The starting design is a 70-residue minibinder that lies along an exposed strand of its target, the anaphase-promoting complex subunit 4 WD40 domain-containing protein from Mesorhizobium. All structures and binding effects described here are computed, and none is measured.

Target sequence: MAAPTSSPGFHRPVRTVCWSQPANALFASGAFRIAGWSMTAPPFDGETSGALETGRAGLVLVEAVAAHPEKRLIAAGYANGRITIAQIGARDELLVRPLGSAVTALAWSGDGRHLAMGSVDGTAAIVTFPAQMFK

Starting design: MRRKKRRISPEELKRLLRENPGVFILIIELSKDDKVKVEVINRYREGGIYYADEQIVYLTKEELLEILSQ

The binder's second strand pairs with the target through backbone hydrogen bonds, from binder L26, I28 and L30 to target T128, I126 and A124, respectively. Between them, binder I25 rests on target F129 and M133, I27 on V96, R97 and V127, and E29 on T123. From the third strand, binder R43 and R45 reach the target segment from L94 to V96.

Each design is compared with the parent sequence, the best one so far, and its edits are kept only if predicted binding improves.

## Design 1: positions 25 and 51

The edits are I to V at position 25, which rests on target F129 and M133, and Y to F at position 51, a fourth-strand site with no lasting target contact. This variant is predicted to bind less tightly than the parent sequence. It has no reliable modelled placement, so the loss cannot be traced to either the missing methyl group or the missing hydroxyl.

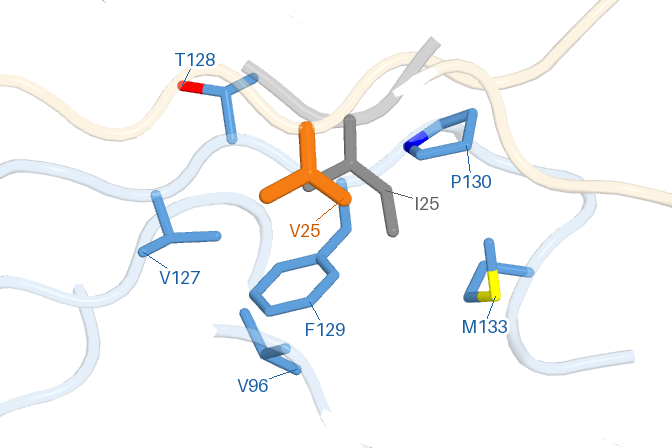
I to V at position 25, overlaid on the parent's pose near target F129 and M133, with the old side chain gray, the new one orange and target residues blue. In every panel, a dashed line is a polar contact in that particular model; some don't hold up in repeat predictions, and the text doesn't count them.

## Design 2: positions 26 and 29

Both edits fall in the second strand: L to A at position 26, which pairs with target T128, and E to D at position 29, which touches target T123. Together they appear to strongly disfavor predicted binding. No dependable bound arrangement emerges. Alanine and aspartate are poorer strand formers than the residues they replace, which may undermine the pairing.

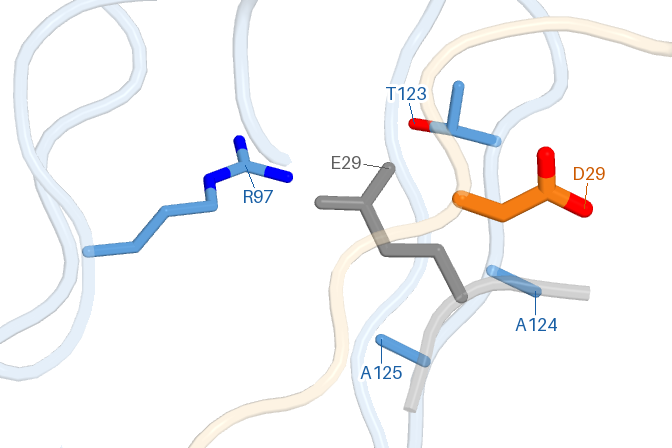
E to D at position 29, near target R97, T123 and A125.

## Design 3: positions 43 and 58

R to Y at position 43 replaces a residue that touches target V96 and hydrogen bonds to the backbone of target L95. It comes with Y to N at position 58, which has no steady target contact. With both applied, binding is expected to stay about flat, so neither is kept. Y43 preserves the hydrogen bond and lies against target L94, while binder I27 loses target R97, perhaps an even trade.

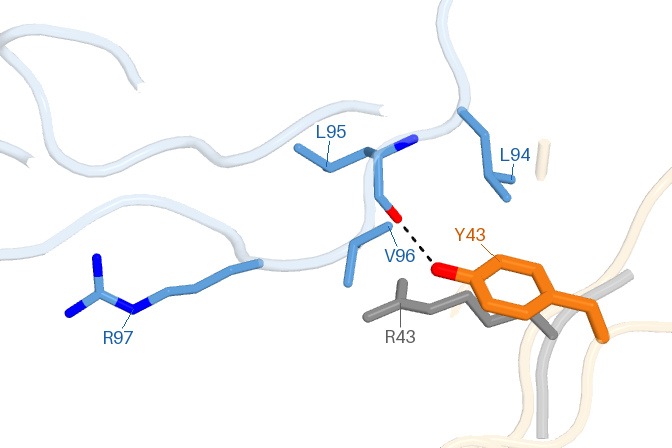
R to Y at position 43, beside target L94, L95 and V96.

## Design 4: positions 22 and 23

G to V at position 22 and V to F at position 23 enlarge two loop residues that only graze target P130. The pair is worth a look because it greatly impairs predicted binding. The binder's placement becomes uncertain. Glycine allows backbone angles that other residues resist, and this loop may need that freedom.

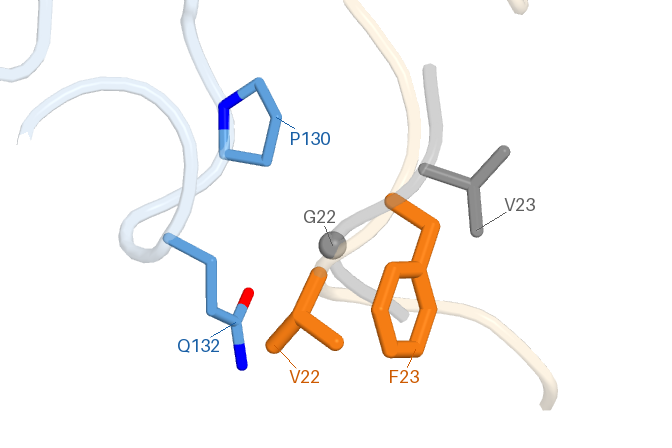
G to V at position 22 and V to F at position 23, near target P130 and Q132.

## Design 5: positions 22 and 29

Here G to P at position 22, at the fringe of target P130, joins E to R at position 29, which touches target T123. The variant is predicted to bind far less tightly than the parent sequence, and it finds no convincing pose. Proline could strain the loop, and arginine could be repelled by nearby target R97.

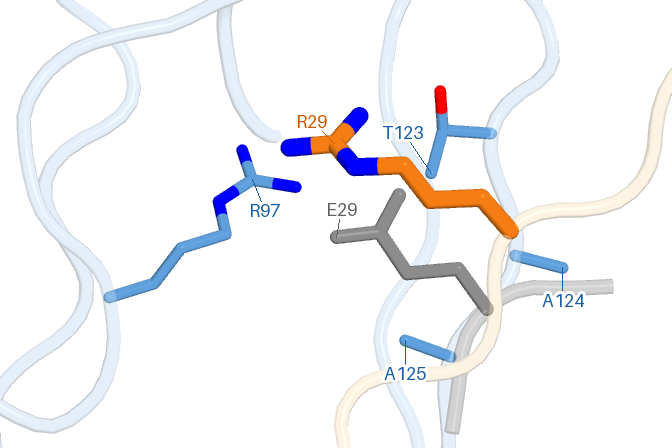
E to R at position 29, near target R97 and T123.

## Design 6: positions 23 and 43

V to K at position 23 changes a loop residue that brushes target P130, and R to Y at position 43 again replaces the arginine contacting target L95 and V96. Together they appear to strongly favor predicted binding, and this design becomes the parent sequence.

Y43 lies against target L94 and keeps the hydrogen bond to L95, K23 still only brushes P130, and binder K32 gains contact with target G122. Tyrosine offers both a packing surface and a polar tip, but it makes the same contacts in design 3 with no net benefit. The difference may lie in lysine suiting the loop, though the contacts do not settle it.

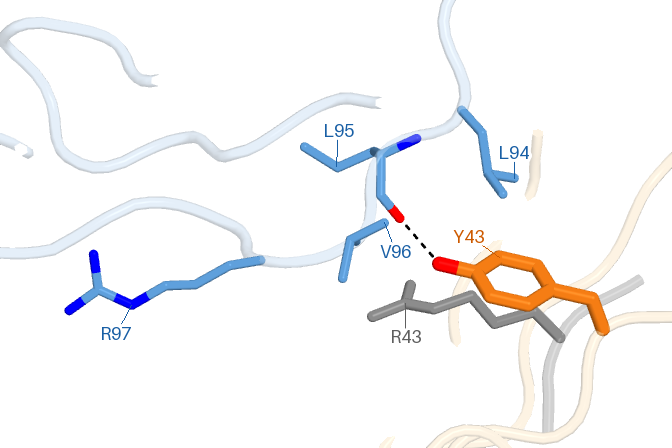
R to Y at position 43, alongside target L94 through R97.

## Design 7: positions 3 and 27

R to M at position 3 replaces a first-strand residue that now touches target L95 and hydrogen bonds to its backbone. I to Y at position 27 enlarges a side chain seated on target V96 and V127. With these edits, predicted binding goes down. M3 holds no steady contact, while Y27 leaves V96 and meets target R97, M117, A125 and V127. The parent's salt bridge from binder E29 to target R97 also disappears, possibly displaced by the ring.

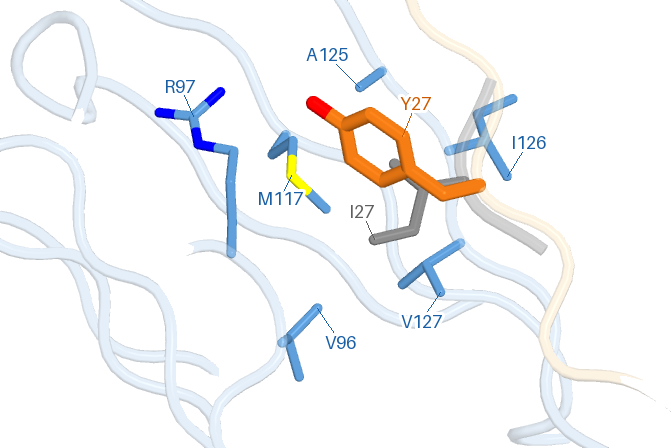
I to Y at position 27, among target V96, R97, M117, A125 and V127.

## Design 8: positions 27 and 28

I to V at position 27 trims the residue on target V96 and V127, and I to Y at position 28 alters the one paired with target I126. This combination impairs modelled binding. Y28 keeps the backbone pairing, but V27 reaches only V127, suggesting that valine is too short to span the patch. Binder E29 also loses its salt bridge, and K32 its contact with target G122.

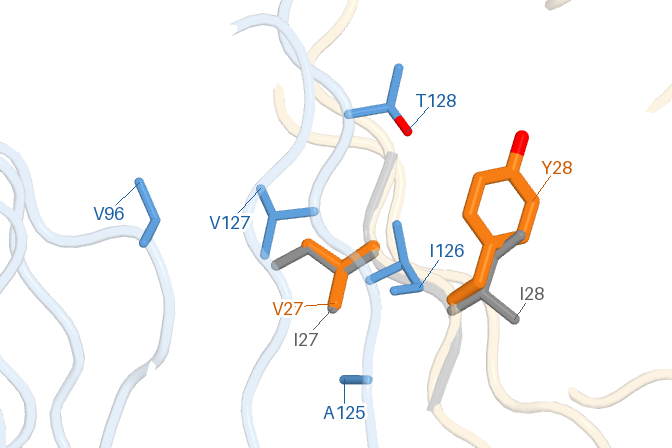
I to V at position 27 and I to Y at position 28, near target V96, I126 and V127.

## Design 9: positions 25 and 32

I to V at position 25, over target F129 and M133, now comes with K to P at position 32, a loop site against target G122. This variant is predicted to bind more tightly than the parent sequence, and both edits carry forward. V25 and P32 keep those contacts, and binder Y43 gains target M133. Proline may steady the loop and valine may make room for Y43, though neither effect is isolated.

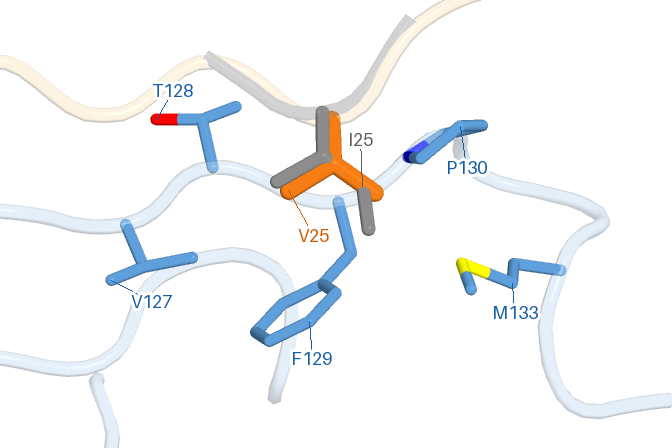
I to V at position 25, against target F129 and M133.

## Design 10: positions 29 and 43

E to D at position 29 shortens the residue that bridges to target R97 and touches T123 and A125. Y to L at position 43 replaces the residue contacting target L94, L95 and M133. Together they appear to disfavor predicted binding severely. D29 loses the salt bridge, and L43 keeps the packing but not the hydrogen bond. Binder R3 and P32 also release target L95 and G122. Aspartate probably lacks the reach, and leucine has no hydroxyl to offer.

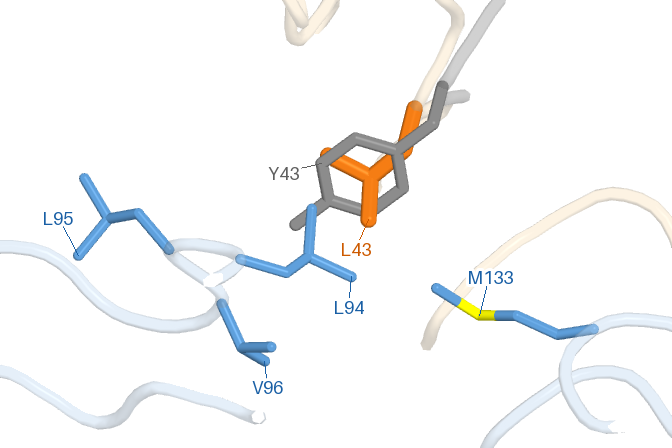
Y to L at position 43, near target L94, L95 and M133.

## Design 11: positions 1 and 58

The edits are M to E at position 1, which skims target L94, and Y to N at position 58, which has no lasting target contact. With both applied, binding is expected to go up, making this the new parent sequence. E1 only skims target L95 and N58 stays unengaged, but binder R3 adds a hydrogen bond to the backbone of target V96. The benefit may be indirect, through a better-seated first strand.

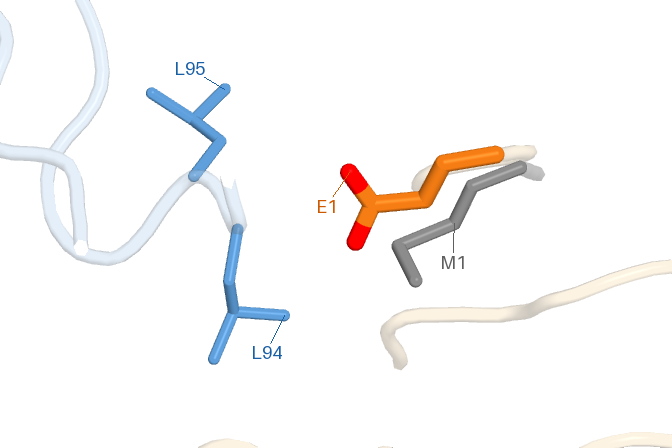
M to E at position 1, near target L94 and L95.

## Design 12: positions 2 and 7

R to K at position 2 and R to Y at position 7 change first-strand residues without steady target contacts. The pair leaves predicted binding about where it is, and the parent sequence stands. Neither new side chain engages the target, which probably explains the indifference.

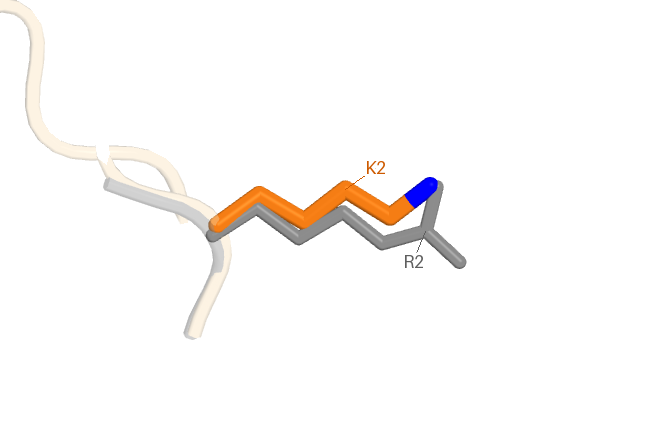
R to K at position 2, with no target residue close enough to draw.

## Design 13: positions 3 and 54

R to K at position 3 replaces the arginine that bonds to the backbones of target L95 and V96 and rests on L95 and P98. E to I at position 54 changes a fourth-strand residue that grazes P98. The variant is predicted to bind much less tightly and cannot be placed reliably. Lysine keeps the charge but may not reproduce arginine's spread of hydrogen bonds, and losing E54 could matter too.

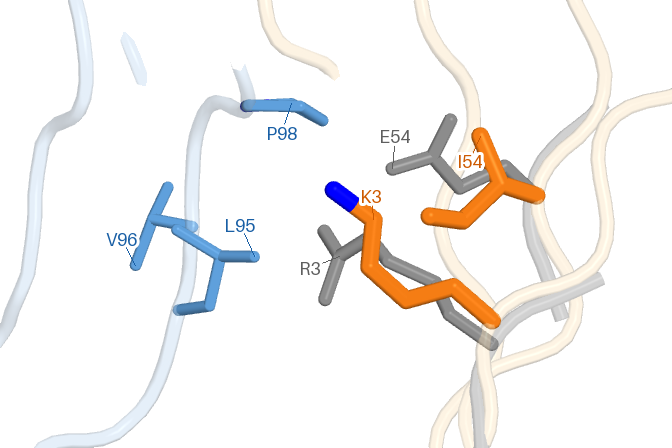
R to K at position 3 and E to I at position 54, overlaid on the parent's pose near target L95, V96 and P98.

## Design 14: positions 32 and 54

P to Q at position 32, against target G122, accompanies E to K at position 54, at the edge of target P98. Together they appear to weigh heavily against predicted binding. Q32 scarcely reaches G122, and K54 has no steady contact. Binder V25 gains target P130, but R3 loses both hydrogen bonds and E29 loses target T123. A looser loop, or a reversed charge that unsettles R3, could be responsible.

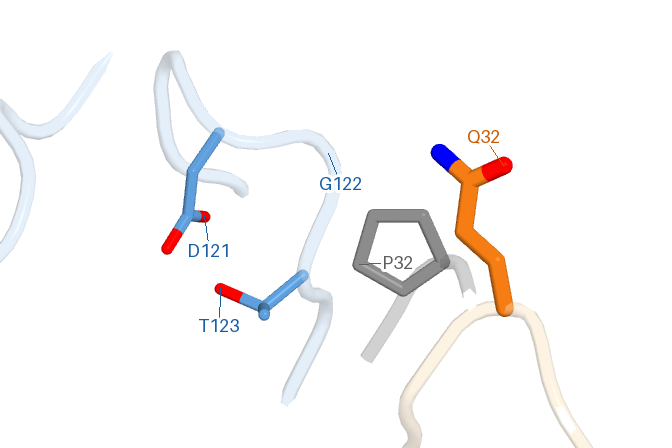
P to Q at position 32, beside target D121, G122 and T123.

## Design 15: positions 28 and 43

I to K at position 28 changes the residue paired with target I126. Y to F at position 43 removes the hydroxyl from the residue contacting target L94, L95 and M133. If both are applied, predicted binding drops sharply, and no trustworthy pose remains. Phenylalanine cannot make tyrosine's side-chain hydrogen bond, and lysine may destabilize the pairing strand.

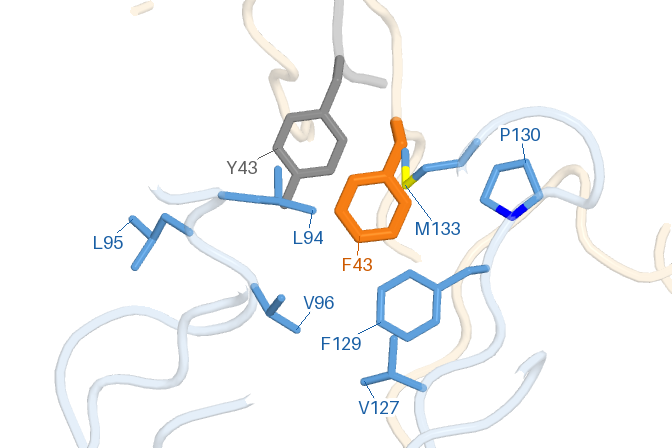
Y to F at position 43, near target L94, L95, V96 and M133.

## Design 16: positions 26 and 54

L to I at position 26, paired with target T128, comes with E to K at position 54, which lightly touches target P98. These edits impair predicted binding. Both positions keep their contacts, but binder R3 loses its hydrogen bond to target V96. This echoes design 14 and suggests that a positive charge at position 54 disturbs R3.

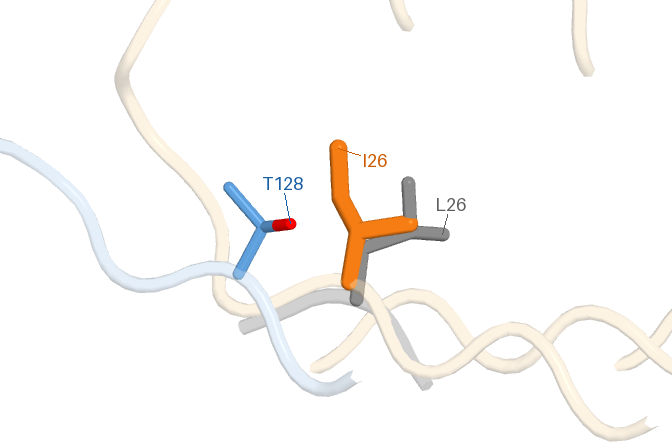
L to I at position 26, beside target T128.

## Design 17: positions 23 and 43

The edits are K to N at position 23, which brushes target P130, and Y to L at position 43, which contacts target L94, L95 and M133. This variant is expected to bind far less tightly than the parent sequence. N23 only grazes target P130 and Q132, and L43 hardly reaches tyrosine's former partners. Binder R3 and I27 both lose target V96, so the tyrosine may help seat its neighbors.

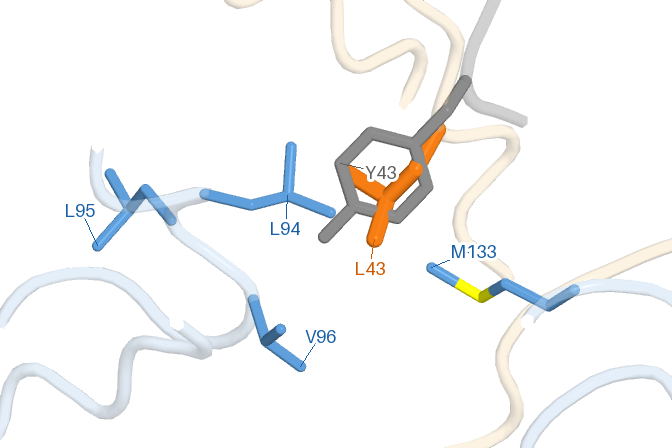
Y to L at position 43, with target L94, L95, V96 and M133.

## Design 18: positions 31 and 43

S to T at position 31, in slight contact with target T123, joins Y to I at position 43, the site facing target L94, L95 and M133. Together they appear to disfavor predicted binding. T31 now rests against T123, but I43 retains only L94. The added packing probably fails to repay the lost hydrogen bond and M133 contact.

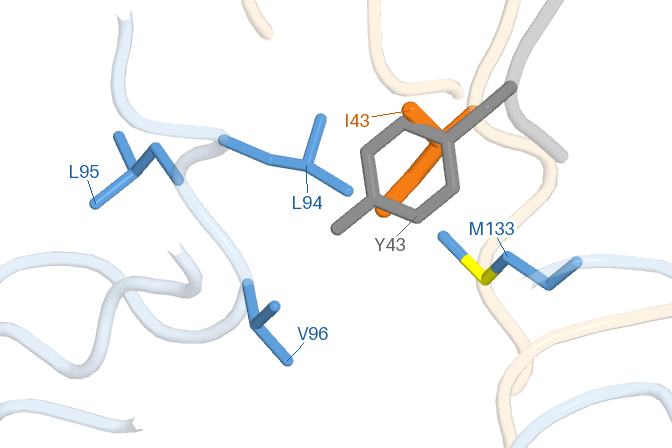
Y to I at position 43, near target L94, L95 and M133.

## What the predictions favor

Design 11 is the best overall, with a confidently modelled interface and predicted binding far better than at the start. It carries M to E at position 1, V to K at position 23, I to V at position 25, K to P at position 32, R to Y at position 43 and Y to N at position 58.

Final sequence: ERRKKRRISPEELKRLLRENPGKFVLIIELSPDDKVKVEVINYYREGGIYYADEQIVNLTKEELLEILSQ

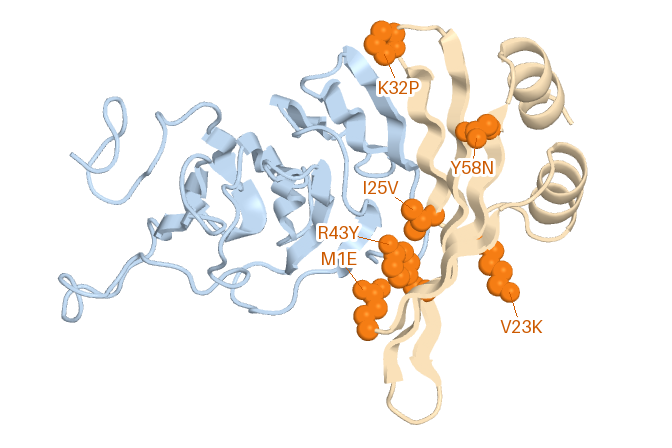
The final complex, with the target pale blue, the binder pale orange and side chains that differ from the start as orange spheres.

Because the edits come in pairs, preferences at single positions are inferences. The predictions favor a binder strand whose backbone pairs with target T128, I126 and A124, with leucine, isoleucine and leucine retained at positions 26, 28 and 30. Between these, they favor a branched hydrophobic residue at position 25 for target F129 and M133, isoleucine at 27 to span target V96 and V127, and glutamate at 29 to reach target R97. Proline at 32 suits the loop beside target G122.

The target segment from L94 to P98 appears to want side chains that both pack and donate hydrogen bonds to its backbone, as binder R3 and Y43 do, with E54 possibly supporting R3. The predictions argue against purely hydrophobic replacements for Y43, replacing R3, resizing I27, shortening E29, reversing the charge of E29 or E54, and restricting the loop at G22.